Minibinder mutants against a CheX-like domain protein

The target is an archaeal chemotaxis phosphatase CheX-like domain-containing protein.

Target sequence: MENGFEKEMLEQILRATSLKSLIYLEVFIGRVVKLESLSIHWTSEQLGRETEKDSLISQIELREGENLVGSIHLVFPREMAFQVAKEMYEDLIPEISERHVLDMLEEMTNIISAPLTEAITFCHHTTVLPSVARVMSPEEFKSSPVDGGLVLEVKMDGEMRGGIFFVMEKGTVKKIRRMLKMKARG

Starting binder: MVSENLEELIREANNALKKAQSPEFKKGLRRQIIRLYESLIKEYAKIDTPESRRNIERLKRLIEELRKQ

Here is the predicted structure of the unmutated complex.
Amino acid sequence: MENGFEKEMLEQILRATSLKSLIYLEVFIGRVVKLESLSIHWTSEQLGRETEKDSLISQIELREGENLVGSIHLVFPREMAFQVAKEMYEDLIPEISERHVLDMLEEMTNIISAPLTEAITFCHHTTVLPSVARVMSPEEFKSSPVDGGLVLEVKMDGEMRGGIFFVMEKGTVKKIRRMLKMKARG
Amino acid sequence: MVSENLEELIREANNALKKAQSPEFKKGLRRQIIRLYESLIKEYAKIDTPESRRNIERLKRLIEELRKQ
Repeated sequence: MENGFEKEMLEQILRATSLKSLIYLEVFIGRVVKLESLSIHWTSEQLGRETEKDSLISQIELREGENLVGSIHLVFPREMAFQVAKEMYEDLIPEISERHVLDMLEEMTNIISAPLTEAITFCHHTTVLPSVARVMSPEEFKSSPVDGGLVLEVKMDGEMRGGIFFVMEKGTVKKIRRMLKMKARG
Repeated sequence: MVSENLEELIREANNALKKAQSPEFKKGLRRQIIRLYESLIKEYAKIDTPESRRNIERLKRLIEELRKQ
């Protein structure tokens, strides 16, 4: 409660922001998404990143200058990503290729990351800029260490499985908590 | 009754369209927005009032404008 006031503030901000990212996903997918879970983990311990074997993953890094602030991932099972692309591009692209799907995911990642980028910029009190989105393999995603002080997982279930994974670096978590404590001093 | 969720989806879809950069992705988003407008028209069609008919005509014009892009 009182010992975790700044933690609760950050959690509320991240939860509200994640819901906006989910609305974007529902727009892109063209059907209702079922939220399986929205989890925030405050551990520095290694956390497993669970995903289906053939998932497609698009990542954006958030940076203050050269300093990594965090990273945002859009994770879709391969068949889900292709289905979305086929429905979105129906008559526009006669034969959907993997490149088309990956380009779509990169665009989607850029858009869904905007609410989180804005929220972190607000909490961080400095401009935080997103990188160009890049695709990574499930093996790279699972093997990446989670040395952050906070992991946000937003998982979808049902016909449209997938999710958003946001990793906030430990140093960023410490700075944001300090800034939020300073705001609460008054 | 008109879905509150559907209007929110339309608002955010238009926001996404403003942020999109790829011409192909923009075209895909316009089609998704058209589908959302068509769903909203179906909702209004269940309500037989002058207000509902005005909203249907407004949405039809919005769809036409999107198809020109």

Every structure and outcome here is a computed prediction, not a laboratory measurement.

1. Modelling Ala13Gly/Ser39Gln suggests better binding, and this mutant becomes the incumbent. In binder helix 2, Ser39 has no lasting contact, whereas the longer Gln lies against target Arg31 and Val32 and hydrogen bonds to the Val32 backbone. In helix 1, Gly13 gives up most of alanine's contact with target Val27. Reaching the target loop is a plausible source of the gain, though neither mutation is tested alone.

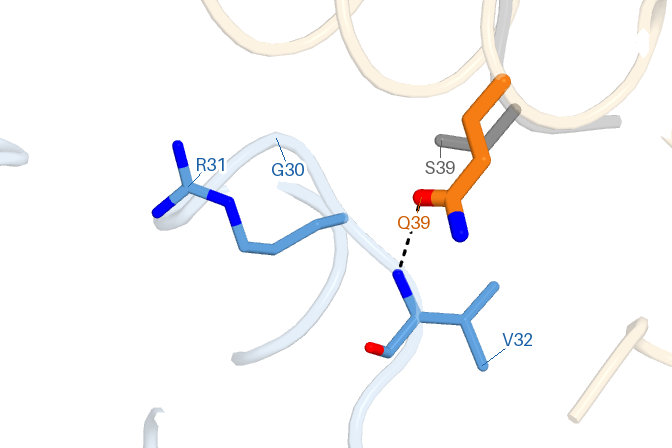
Ser39Gln beside target Gly30, Arg31 and Val32, with the old side chain gray, the new one orange and the target's residues blue. In every panel, a dashed line is a polar contact in that particular model; only those that persist from model to model count as bonds in the text.

2. When introduced into the incumbent, Lys27Ala/Arg31Gln is predicted to impair binding. Both positions are in binder helix 2, and Ala27 still touches target Leu92 as lysine does. Binder Arg31 forms a salt bridge with target Glu90, which neutral Gln trades for a hydrogen bond to the Met88 backbone and contact with Leu92. Losing a positive charge beside an acidic patch is the likelier cost.

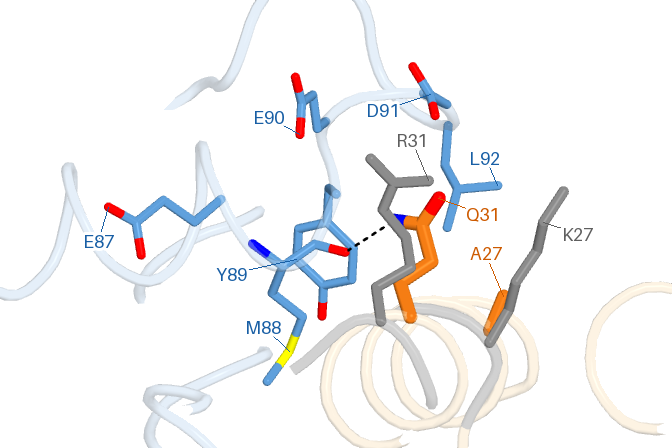
Lys27Ala/Arg31Gln with target residues Glu87 through Leu92.

3. Predicted binding strength for Gln21Asn/Leu36Met is lower than for the incumbent. In the binder's loop, Asn21 keeps the backbone hydrogen bond to target Glu107. In helix 2, Leu36 rests against target Glu26, Val27 and Gly30 through Val32, with a backbone hydrogen bond to Gly30. Met retains only Val27, suggesting that branched leucine fits here better than a flexible chain.

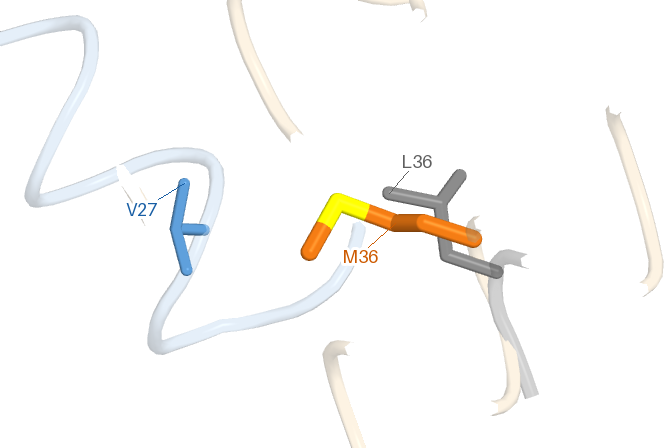
Leu36Met next to target Val27.

4. The Ile33Asp/Arg35Trp mutant's predicted engagement with the target fades sharply, and the model finds no reliable placement for it. In the incumbent's helix 2, Ile33 touches target Val27 and Arg35 pairs with target Glu87. Asp would bring a charge to a nonpolar contact, and bulky Trp cannot form the salt bridge, so either could be responsible.

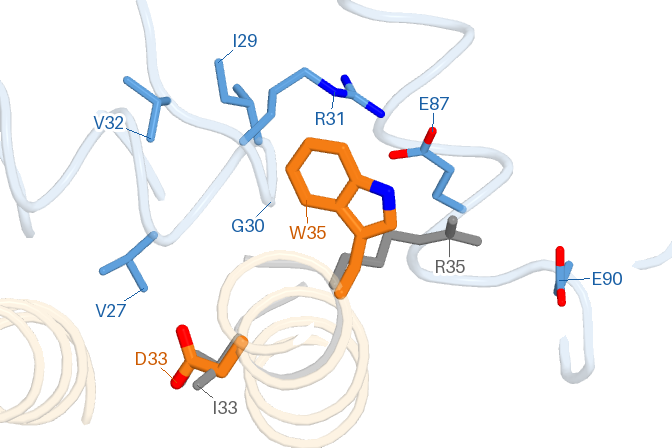
Ile33Asp/Arg35Trp laid onto the incumbent's pose, near target Val27, Gly30, Glu87 and Glu90.

5. Owing to Ser22Asp/Ile33Val, the complex is expected to weaken greatly. In the binder's loop, Asp22 still touches target Glu107, but the backbone hydrogen bonds from positions 21 and 22 to that residue disappear, perhaps because the carboxylates repel. In helix 2, the shorter Val33 only grazes target Val27, where Ile makes proper contact.

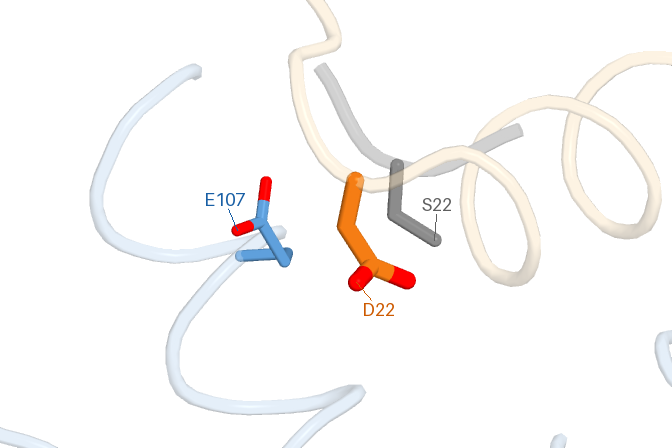
Ser22Asp beside target Glu107.

6. Modelling Glu8Gln/Ala16Lys suggests much poorer binding. In binder helix 1, Gln8 loses most of glutamate's contact with target Ile23. Lys16 keeps alanine's contact with target Tyr24, adds a hydrogen bond to it and reaches Ile111. However, binder Glu12 loses its hydrogen bond to Tyr24, Lys19 leaves Ile111, and Ser22 no longer bonds to Glu107. A long, charged side chain may crowd its neighbours on this largely nonpolar surface.

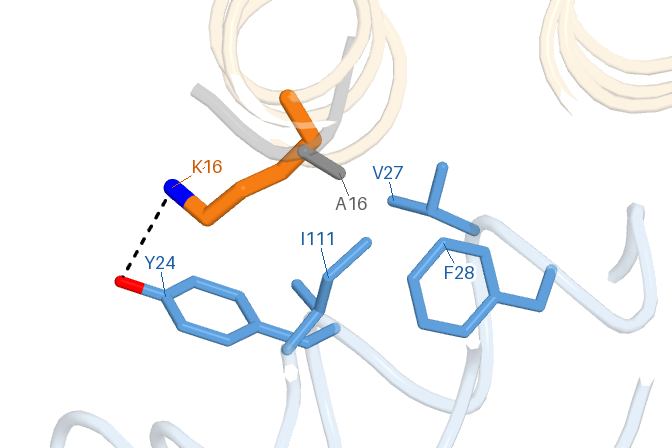
Ala16Lys among target Tyr24, Val27, Phe28 and Ile111.

7. When introduced into the incumbent, Gln21Lys/Phe25Arg is predicted to impair binding severely, leaving no dependable model of the complex. Phe25, in binder helix 2, normally sits among target Phe28, Met88, Met104, Glu107 and Met108. Arg would put a charge into this mostly hydrophobic pocket. That seems more damaging than changing loop residue Gln21, which bonds to Glu107 through its backbone.

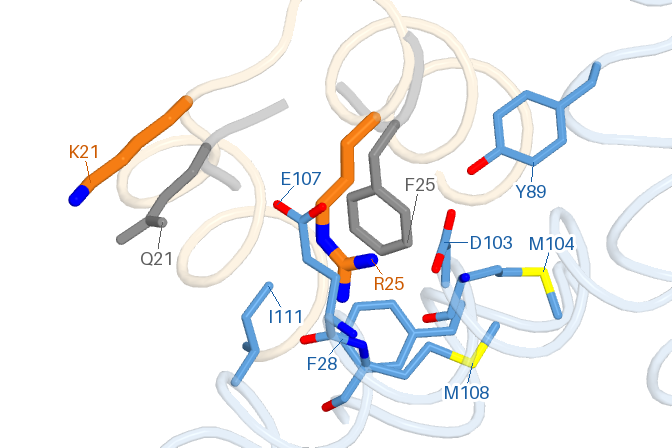
Gln21Lys/Phe25Arg laid onto the incumbent's pose, near target Phe28, Met104, Glu107, Met108 and Ile111.

8. Predicted binding strength for Leu29Met/Arg31Lys is about level with the incumbent, which stays. In binder helix 2, Met29 keeps leucine's contact with target Phe28 but drops Val27. Lys31 preserves the hydrogen bond to the target Glu87 backbone and forms a salt bridge with Asp91 in place of Glu90. Set against mutant 2, this suggests that the positive charge matters more than which acid it meets.

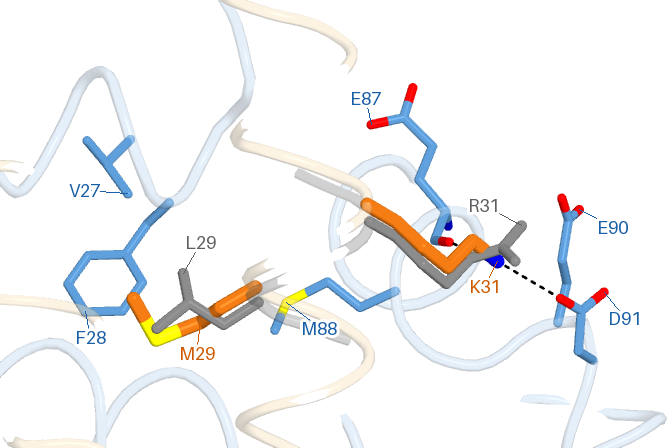
Leu29Met/Arg31Lys with target Val27, Phe28, Glu87, Glu90 and Asp91.

9. The Ser22Thr/Lys27Gly mutant's predicted engagement remains roughly steady, and the incumbent is kept. Neutral Thr22, unlike Asp, maintains the binder loop's backbone hydrogen bond to target Glu107. In helix 2, Gly27 loses lysine's contact with target Leu92. That contact appears dispensable, which points further toward Arg31Gln as the cause in mutant 2.

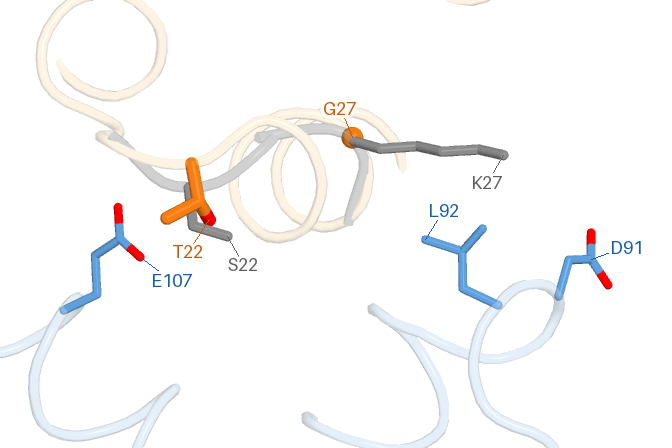
Ser22Thr/Lys27Gly with target Asp91, Leu92 and Glu107.

10. Owing to Glu8Gln/Leu36Asn, the complex is expected to weaken. This time Gln8, in binder helix 1, stays against target Ile23. In helix 2, the small, polar Asn36 holds none of leucine's contacts with target Val27 and the adjoining loop. As with Met, the loss suggests that this site favors leucine's nonpolar shape.

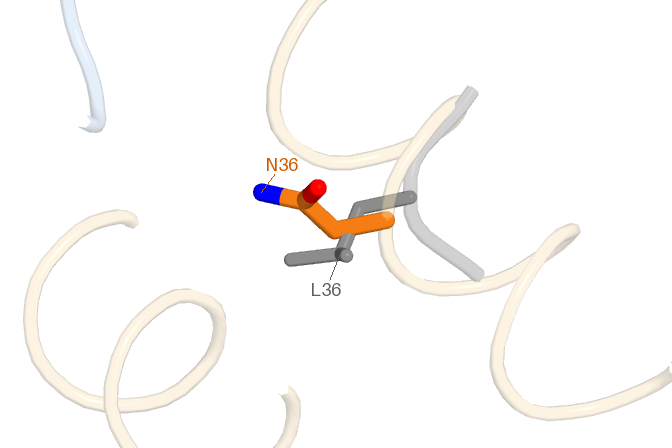
Leu36Asn, with no target residue close enough to be drawn.

11. Modelling Asn15Arg/Gln32Asp suggests far poorer binding, with no trustworthy pose. Asn15, in binder helix 1, only brushes target Tyr24. Gln32, in helix 2, hydrogen bonds to target Glu87 and the backbones of Phe28 and Ile29, while touching Gly30 and Met88. Asp is shorter, lacks the amide's donor group and would face an acid, making it the stronger suspect.

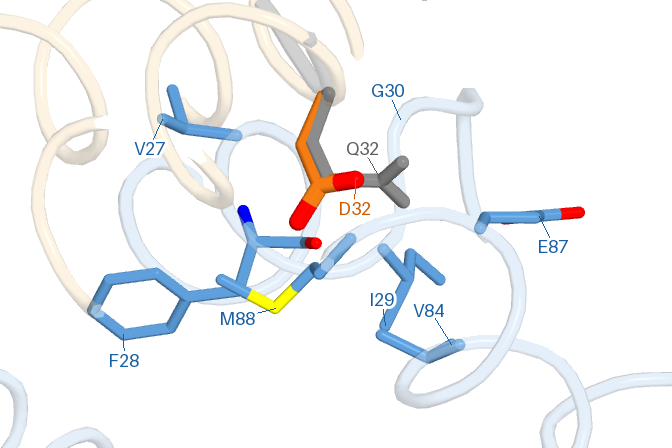
Gln32Asp laid onto the incumbent's pose, near target Phe28, Ile29, Gly30, Glu87 and Met88.

12. When introduced into the incumbent, Gln32Met/Gln39Val is predicted to impair binding drastically, and again the model cannot place the binder with confidence. Both helix 2 glutamines hydrogen bond to the target backbone, Gln32 at Phe28 and Ile29, and Gln39 at Val32. Met is similar to Gln in size, but neither nonpolar replacement can supply such side-chain bonds, which may explain the result.

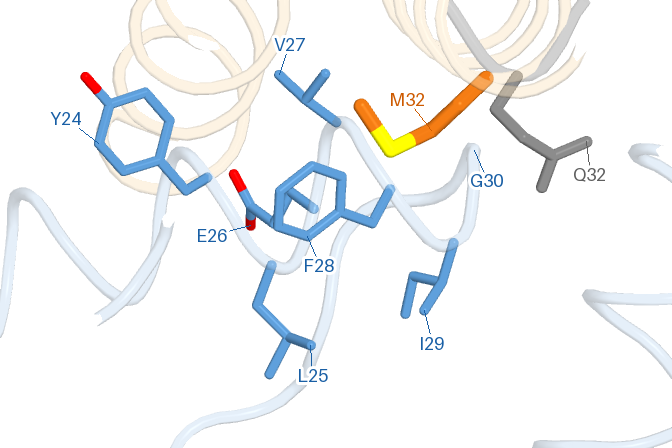
Gln32Met laid onto the incumbent's pose, near target Val27, Phe28, Ile29 and Gly30.

13. Predicted binding strength for Phe25Met/Gln32Tyr is far lower than for the incumbent, and the binder shifts position. In helix 2, Met25 touches target Asp103 and Glu107 instead of phenylalanine's hydrophobic partners. Tyr32 lies against target Phe28 without any of glutamine's hydrogen bonds. Helix 1 moves too, with binder Glu8 and Glu12 leaving target Ile23. Changing both anchors together probably unseats the binder.

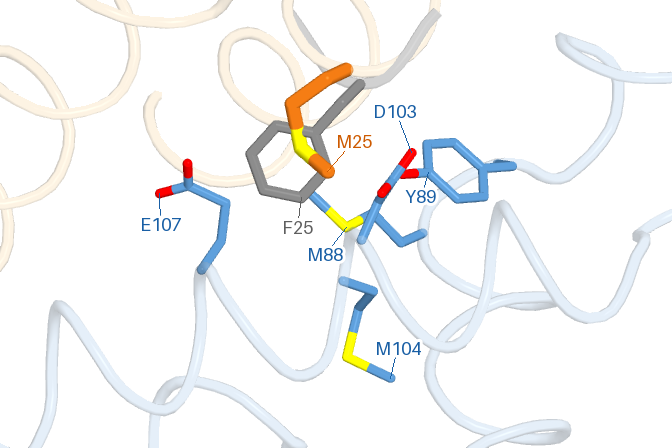
Phe25Met with target Met88, Tyr89, Asp103, Met104 and Glu107.

14. The Glu24Phe/Phe25Met mutant's predicted engagement fades. In binder helix 2, Phe24 adds target Tyr89 to glutamate's contact with Leu92. Met25 stays against target Met88, Met104 and Glu107 but misses Phe28 and Met108, so it seems to fill the pocket less well than the ring. The drop is milder than in mutant 13, consistent with additional harm there from Gln32Tyr.

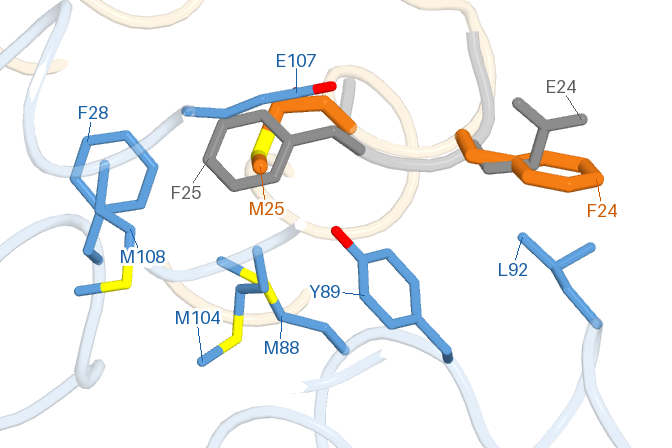
Glu24Phe/Phe25Met with target Phe28, Met88, Tyr89, Leu92, Met104 and Met108.

15. Owing to Glu12His/Ala20Val, the complex is expected to weaken. In binder helix 1, His12 keeps glutamate's contacts with target Ile23 and Tyr24 but not its hydrogen bond to Tyr24. In the loop, Val20 presses on target Glu107 and Ile111, which alanine hardly reaches. Binder Leu29 and Ile33 lose target Val27, and Gln32 loses its bond to Glu87. These scattered changes single out neither mutation.

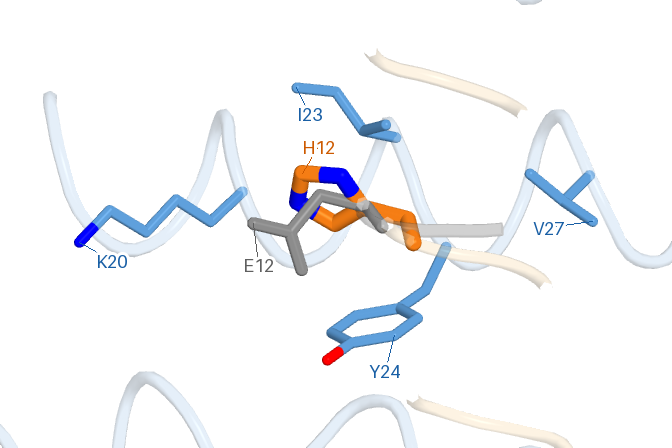
Glu12His beside target Lys20, Ile23, Tyr24 and Val27.

16. Modelling Asn5Tyr/Glu24Leu suggests better binding, and this mutant replaces the incumbent. In binder helix 1, Asn5 has no stable contact, while Tyr lies on target Ile23, Glu26 and Val32 and hydrogen bonds to Glu26. In helix 2, Leu24 extends glutamate's contact with target Leu92 to Tyr89 and Ile93, a patch suited to a hydrophobic side chain. Binder Leu9 also settles onto Ile23, Glu26 and Val27, although Glu12 lets go of Tyr24. Either mutation, or both, may supply the gain.

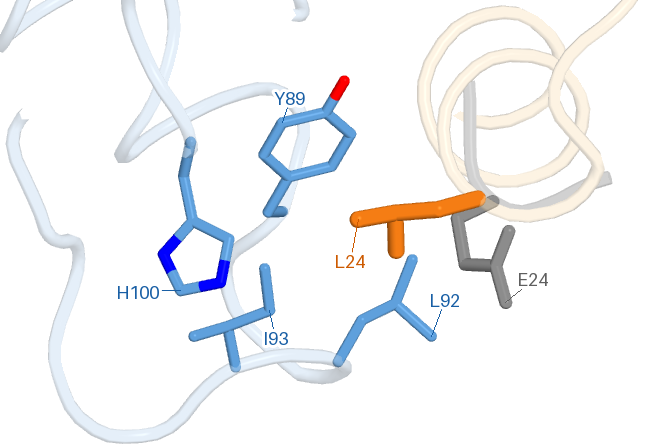
Glu24Leu among target Tyr89, Leu92, Ile93 and His100.

The best design is mutant 16, which carries Asn5Tyr/Ala13Gly/Glu24Leu/Ser39Gln. Its interface is modelled with confidence, and it is predicted to bind far better than the starting binder.

Final binder: MVSEYLEELIREGNNALKKAQSPLFKKGLRRQIIRLYEQLIKEYAKIDTPESRRNIERLKRLIEELRKQ

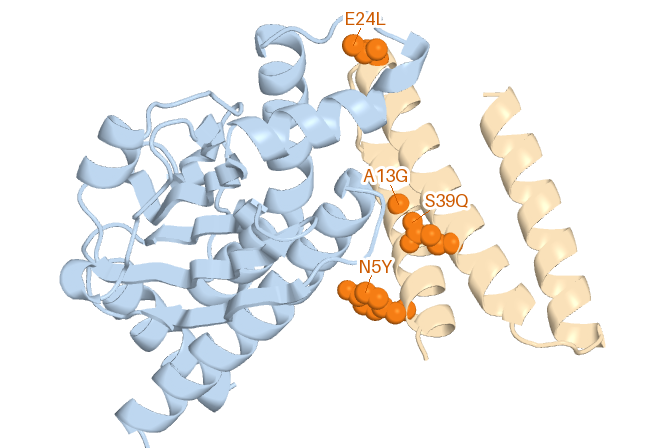
The final complex, with the target pale blue, the binder pale orange and the side chains that differ from the start as orange spheres.

The predictions favor a binder anchored by helix 2, with the caveat that every mutation is tested as part of a pair. Binder position 25 suits Phe, filling the pocket of target Phe28, Met88, Met104 and Met108. Position 32 suits Gln, whose amide bonds to the target backbone at Phe28 and Ile29. Leu36 covers target Val27 and Gly30, Gln39 reaches the backbone of the adjoining loop, and Ile is preferred at 33. Positive charges at 31 (Arg or Lys) and 35 (Arg) complement target Glu87, Glu90 and Asp91.

Around this core, the predictions favor Tyr5 near target Ile23 and Glu26, Leu24 on target Tyr89, Leu92 and Ile93, and a small residue at 16. Ser or Thr at 22 preserves the binder loop's backbone bond to target Glu107. Position 27 tolerates Gly, and 29 tolerates Met. The changes to avoid are an acid at 22, a charge at 16, 25 or 33, loss of the positive charge at 31 or 35, and replacement of Phe25, Gln32 or Leu36, even by a side chain of similar size.